User: Which surface of shikimate kinase from Flavobacteriales does this 69-residue minibinder cover?

Target: MNHKILHLNDRHIFLIGMMGSGKTTIGQLLAKKIMLPFIDTDALIEHSEGLSIQEIFSTKGEEYFRSLEVKCLENILNSKSGQIVACGGGLPIIAGVMEQMKRAGIVVFLASDPELAYNRIQAKSNRPLLGQIESFSQLYNSRFQTYKNANITCVANGTPDEVVLLVLNALTQFEF

Starting binder: MKAEKAEPEAIESMEEGLEMLDEYAKELKKKNGTDKLTPEEQDALLDLLDAFFDKFFAELDKIEKEEKQ

Predicted structure:
């Protein structure tokens, strides 16, 4: 099964999911394996603004940040060659964005258990998470309902190398 | 060894990030005059958490891979 040639026809691969799903790690490994550029939308926004995401929210607000996300996506969609795109967690939630991504490429949801991410943090720190954990759990569940509308869902519970192979197999089986 | 120093530094950075998110939430509550965040503010905190911890988990995964070599 060395491969069915993966023909993207200049389409992008968008990786979506919650924190701890491995979007950046999986995206970097995938990009190396299929020889495409890797883009992280949050990193592009930070570079363009000269501010961290946190600074953008605190100084310019949420609405401004969402406008930057939309502009970042538009620039990616204007590219003529396919890219591996790790999407900020809120980008697919913006109205119309999921459909735009599906028209421009393949959306891959890296499905992970939010409790696994929480447990990784707690195993490394005695500090509790923010006092709004219950509210964040509700928001996580809401975002999951949108993420599951991706073209492909891969369970991201294995090692990064194992997950990359799952994504590659799913991509080669995907009918454009 | 990079792995030994990198993990404690990554954890310290994570804890600093959590403190900054707590301070941001306190500032929002102070501005609102209440102990509650609006749904929009909670969604914004989730975006901040997601952006911050995507970087943290990528670094942690790199450290853990190096420790297994």

Expert: Its second helix lies across the target's glycine-rich loop, G17 to G22, and reaches a patch around target I53, Q54 and F57 and the arginines R66 and R143. Its first helix follows the target from I121 to L130. All structures and outcomes here come from computed predictions, not from measured affinities.

Each trial is compared with the working design, the best so far, and its edits are kept only if it ranks better.

User: What do E40R, D54E and D61Y do?

Expert: Binder E40 grazes target E62, D54 pairs with target K23, and D61 contacts target T25 and R120. Predicted binding is greatly improved, and this becomes the working design.

Binder R40 forms salt bridges with target E62 and E63, while Y61 rests against target T25, L29 and P160 and hydrogen-bonds to D161. Binder E54 hydrogen-bonds to the target backbone from S21 to T24. Its extra methylene probably brings the carboxylate within reach of backbone NH groups, though the edits share the credit.

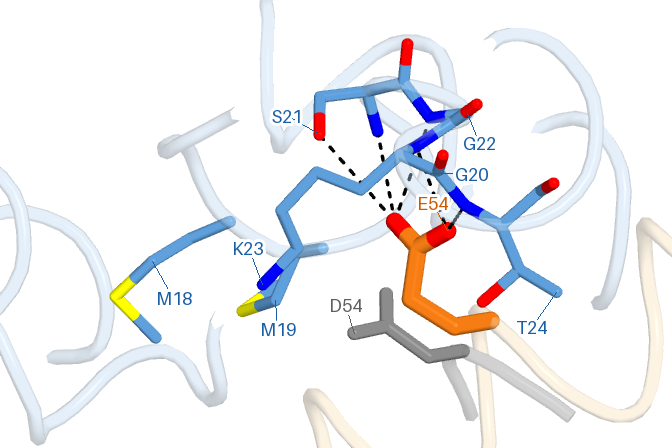
D54E is shown by target S21 to T24, with the old side chain gray, the new one orange and target residues blue. Each close-up shows one of several predicted models, with close polar atoms joined by dashes; the discussion ignores those that don't recur across predictions.

User: What about E7R, D22T and F57T?

Expert: Binder E7 pairs with target K124, D22 hydrogen-bonds to the target backbone from L130 to Q132, and F57 lies against target G20, A117, R120 and I121. The trial ranks worse. R7 has no stable partner, and both threonines only skim the target. Losing a charge pair, backbone bonds and aromatic packing could each contribute.

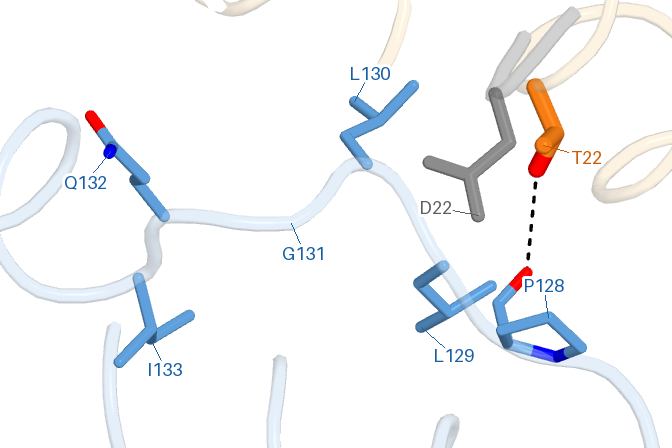
D22T is shown beside target L130, G131 and Q132.

User: And E7Q, L21N and E54Y?

Expert: Binder E7 meets target K124, L21 touches target Q54, and E54 holds the glycine-rich loop. The modelled interaction gets much weaker. The binder cannot be placed reliably, so its new contacts are unknown. A bulky, neutral tyrosine probably cannot replace a carboxylate among backbone NH groups.

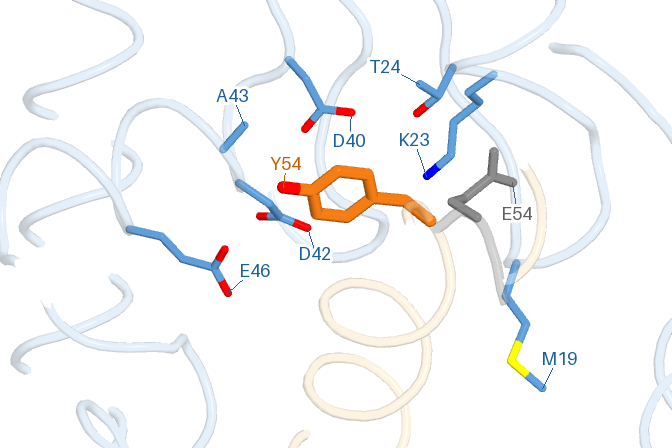
E54Y is shown with target K23, T24, D40 and D42.

User: How do E54Y, F57E and A58G fare together?

Expert: Binder E54 bonds to the loop, F57 sits between target G20 and I121, and A58 brushes target T24 and T25. Predicted binding is sharply reduced, with no dependable placement. Plausibly the edits remove a polar and a nonpolar anchor at once, while glycine loosens the helix.

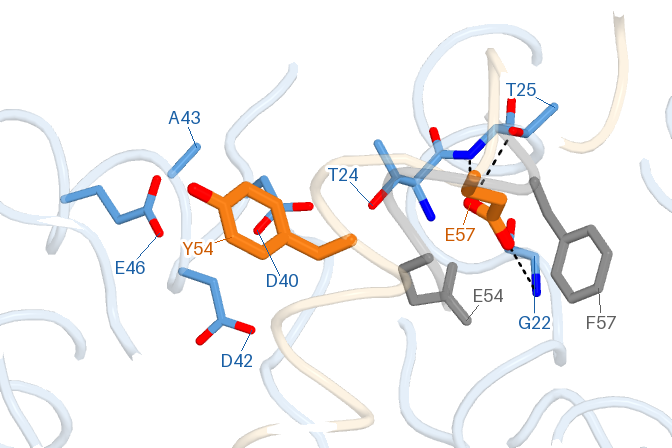
E54Y and F57E appear with target G22, T24 and T25.

User: What happens with E15Q, E54Q and K55H?

Expert: Binder E15 engages target S125 and R127, E54 the loop backbone, and K55 target E46. This ranks far worse. Binder Q15 only grazes target N126, H55 has no lasting contact, and binder Q54 touches target K23 without the loop hydrogen bonds. Glutamine is about the size of glutamate, which suggests that charge matters at position 54, although salt bridges vanish at the other edited sites too.

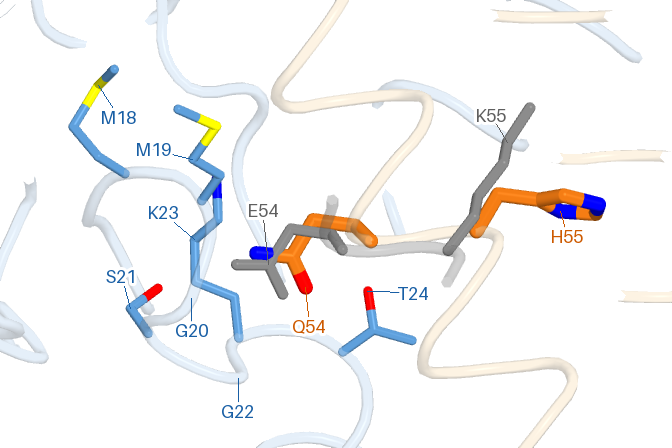
E54Q and K55H are shown with target M18 to T24.

User: What comes of E19R, L48E and K55L?

Expert: Binder E19 and K55 pair with target R127 and E46 respectively, and L48 covers target I53, Q54 and F57. The modelled interaction weakens greatly. Both salt bridges disappear, and binder E48 keeps only target Q54 and F57. Placing a charge against this largely nonpolar patch is probably costly.

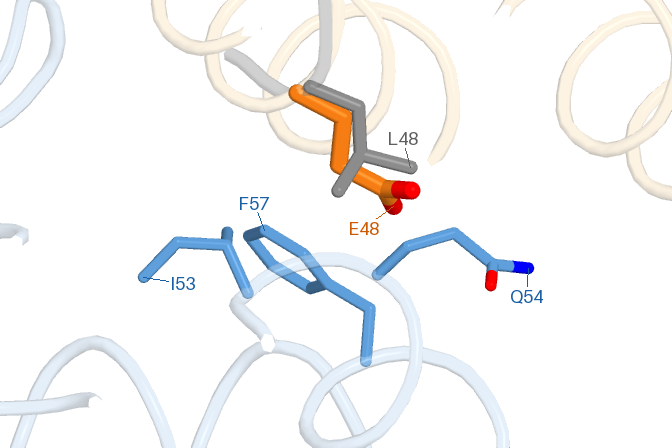
L48E is shown against target I53, Q54 and F57.

User: How about E7D, E15K and L60M?

Expert: Binder E7 and L60 both contact target K124, while E15 engages target S125 and R127. Predicted binding is reduced. Binder D7 and M60 find no steady partners, and K15 just brushes target K124. Aspartate may be too short to keep the salt bridge, and lysine is probably repelled by target R127.

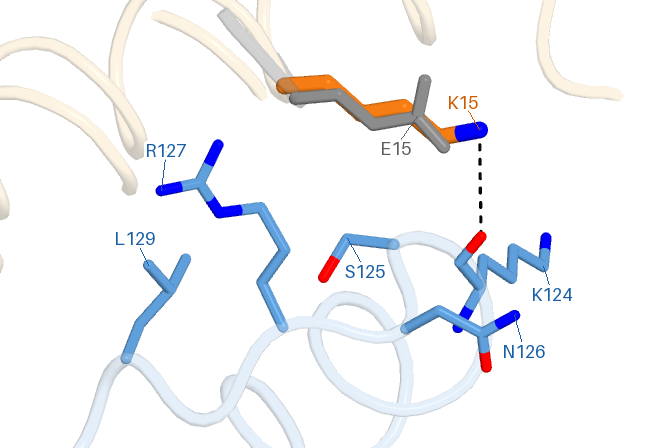
E15K appears with target K124, S125 and R127.

User: What do D22L, A51S and E54W give?

Expert: Binder D22 bonds to the target backbone at L130 to Q132, A51 lightly touches target D42 and I53, and E54 holds the glycine-rich loop. The design ranks far worse and has no trustworthy bound arrangement. Neither leucine nor tryptophan can accept hydrogen bonds as a carboxylate does, so both backbone attachments are probably lost.

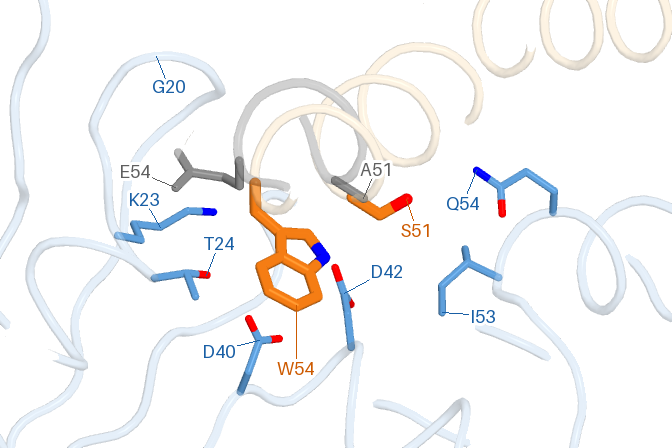
E54W and A51S are shown with target K23, T24, D42 and I53.

User: And D43N, D47G and L48A?

Expert: Binder D43 and D47 pair with target R66 and R143, D47 also bonds to the backbone of target G90, and L48 covers the patch around target F57. Predicted binding is greatly reduced. The placement is too uncertain to read contacts from, but the arginines presumably lose their partners, and alanine would cover less of the patch.

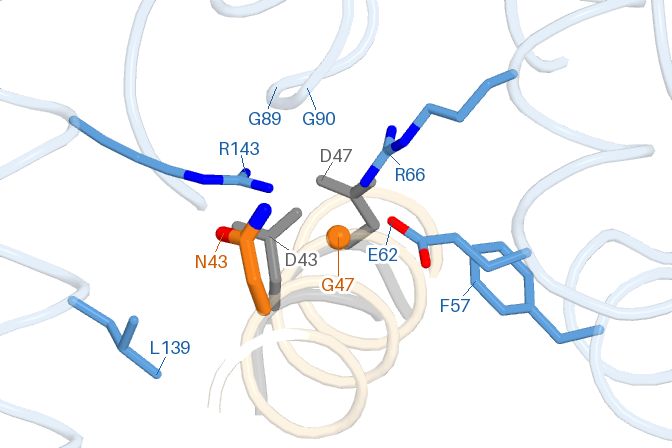
D43N and D47G appear with target R66, G90 and R143.

User: What is the result of L18S, E54W and K55Y?

Expert: Binder L18 rests on target L129 and L130, E54 bonds to the glycine-rich loop, and K55 pairs with target E46. The modelled interaction is much weaker, again without a reliable placement. Tryptophan likely fits the loop poorly, though the other edits may also cost packing and a salt bridge.

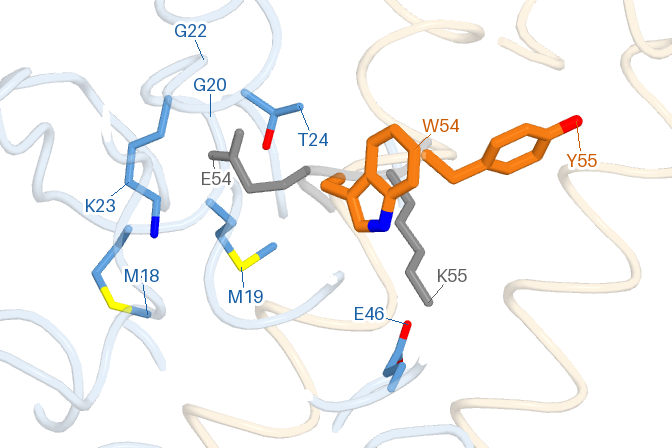
E54W and K55Y are shown with target G22, K23 and E46.

User: What about E15S, E19F and Y61L?

Expert: Binder E15 and E19 both pair with target R127, and Y61 contacts target T25, L29, P160 and D161. This trial ranks far worse, and no clear binding arrangement emerges. Target R127 would lose both acidic partners, and leucine lacks tyrosine's hydroxyl. E54 alone apparently cannot hold the interface together.

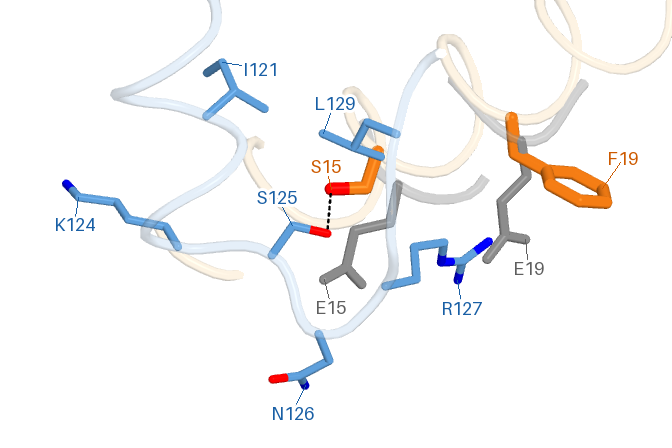
E15S and E19F appear with target S125, R127 and L129.

User: How do L48F, F57W and L60A compare?

Expert: Binder L48 covers target I53, Q54 and F57, binder F57 nestles by target G20 and I121, and L60 touches target K124. Predicted binding is strongly reduced. Binder F48 loses target I53, W57 makes only glancing contacts, and A60 makes no steady one. The larger rings seem to fit less well despite offering more nonpolar surface.

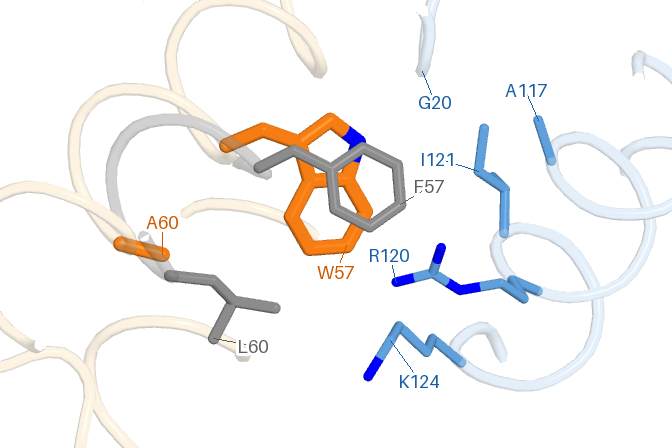
F57W and L60A are shown with target G20, R120 and K124.

User: What happens with A44I, L48I and A51H?

Expert: Binder A44 touches target F57, L48 covers target I53, Q54 and F57, and A51 grazes target D42 and I53. The modelled interaction gets stronger, and all three edits enter the working design.

Binder I44 reaches target E62 as well as F57, and I48 keeps target Q54 and F57. Binder H51 fits against target D42, E46 and I53, hydrogen-bonding to E46. Replacing the alanines probably fills spare room, though no edit is tested alone.

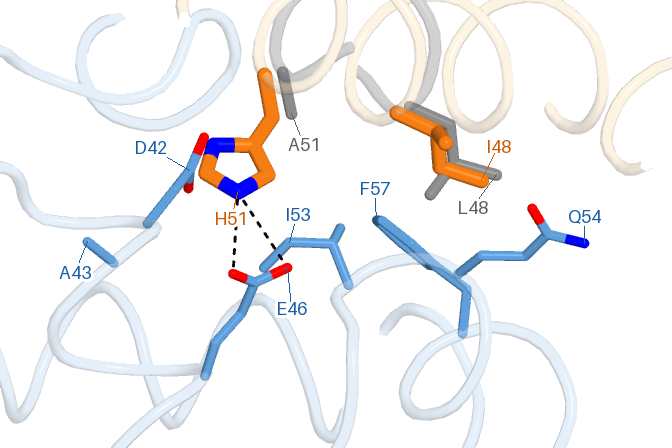
L48I and A51H appear with target D42, E46, I53 and F57.

User: And M20S, L45V and F53I?

Expert: Binder M20 skims target Q54, L45 touches target I133, and F53 contacts target M19, A117, Y118, I121 and L130. Predicted binding is improved, so these edits are carried forward.

Binder S20 hydrogen-bonds to target Q54 through both side chain and backbone. Binder V45 keeps target I133, and binder I53 keeps only target M19 and I121. The new hydrogen bonds may explain the gain, but the contacts do not show whether the smaller side chain at 53 helps.

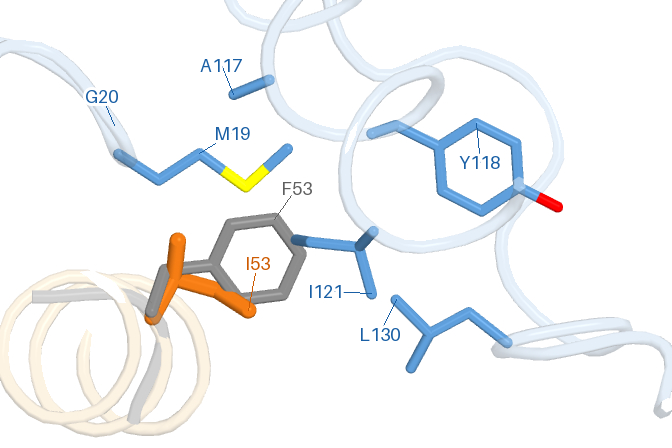
F53I is shown with target M19, A117, Y118 and I121.

User: What do I11E, Q42M and I53Y do?

Expert: Binder I11 leans on target K124, Q42 on target L139, and I53 on target M19 and I121. The result ranks far worse. Binder E11 has no stable contact, M42 shifts to target F136, and Y53 keeps the same partners. Binder E7 and M14 also lose contacts, suggesting that the first helix is displaced, though the responsible edit is unclear.

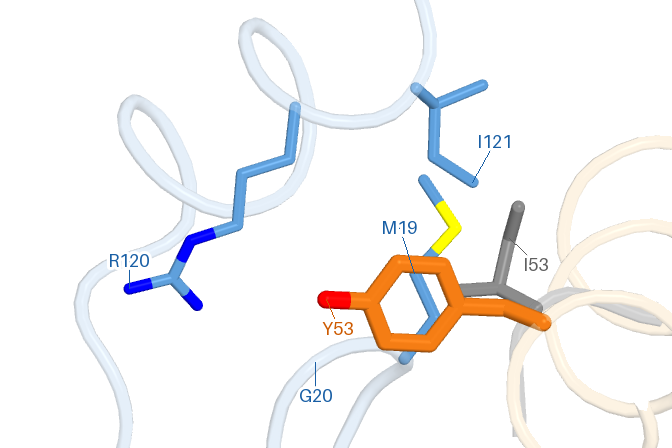
I53Y appears with target M19, G20, R120 and I121.

User: How about S13R, D43A and L46M?

Expert: Binder S13 has no steady contact, D43 pairs with target R143 but lies near the like-charged E62, and L46 touches target L139, Y140 and R143. Predicted binding is essentially unchanged, so the working design stays.

Binder R13 remains free, A43 makes only light contacts, and M46 lies against target M18, F136 and L139. Relief of repulsion or the new packing may offset the lost salt bridge.

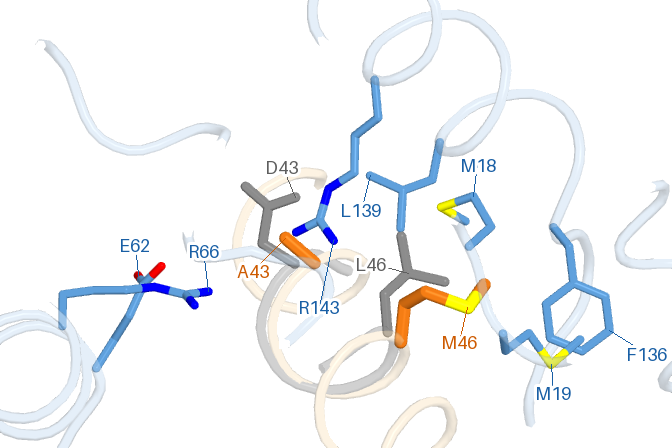
L46M and D43A are shown with target M18, F136, L139 and R143.

User: What comes of E7V, A25L and F57Y?

Expert: Binder E7 pairs with target K124, A25 brushes target Q132, and F57 rests on target G20, R120 and I121. The modelled interaction becomes far weaker. Binder V7 loses the salt bridge, L25 meets target L130, and Y57 loses target G20. Binder M14, E15 and L18 also give up contacts, so the first helix may shift, and the added hydroxyl may suit the loop poorly.

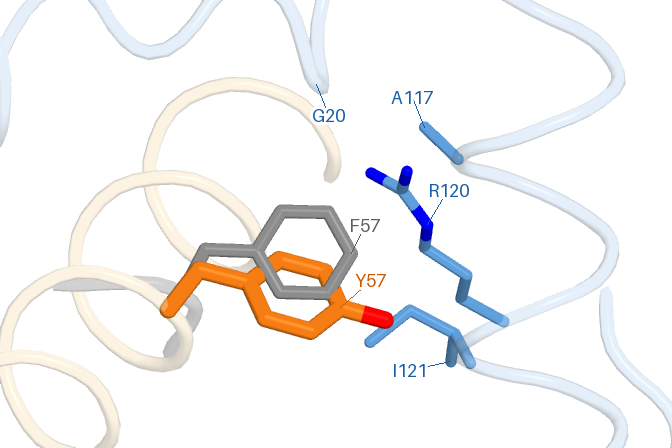
F57Y appears with target G20, A117, R120 and I121.

User: Which design ranks best overall?

Expert: The best carries M20S, E40R, A44I, L45V, L48I, A51H, F53I, D54E and D61Y. It ranks far better than the start and its interface is confidently predicted, though whether it really binds is unknown.

Final binder: MKAEKAEPEAIESMEEGLESLDEYAKELKKKNGTDKLTPREQDIVLDILDHFIEKFFAELYKIEKEEKQ

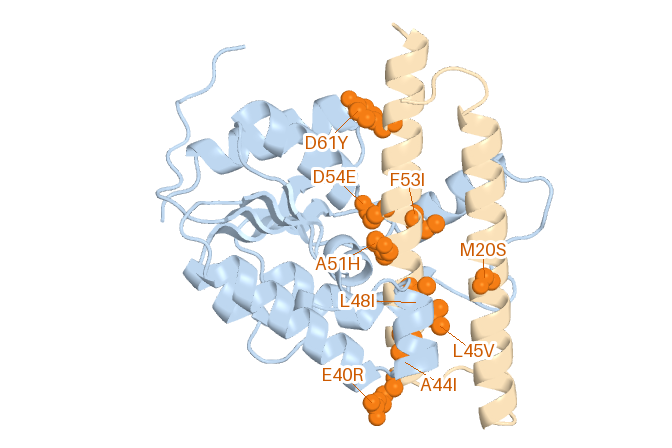
The final complex shows the target in pale blue, the binder in pale orange and side chains that differ from the start as orange spheres.

User: What does this target want from a binder?

Expert: The predictions favor acids placed against exposed backbone and basic side chains. Binder E54 at the glycine-rich loop is the clearest case. Others are binder D22 at the backbone of target G131 and Q132, E15 and E19 at target R127, E7 at target K124, and D47 at target R66 and R143. Binder D43 appears more dispensable.

They also favor closely fitted packing: phenylalanine at binder position 57, tyrosine at 61, and medium aliphatic side chains at 44, 48 and 53. Binder H51 and S20 add hydrogen bonds to target E46 and Q54, and binder R40 complements target E62.

The predictions argue against neutral or aromatic residues at binder position 54, removing the acids facing target R127, replacing binder F57 even with another aromatic, and putting glutamate, alanine or phenylalanine at binder position 48. Because every trial combines edits, each of these single-position preferences is an inference.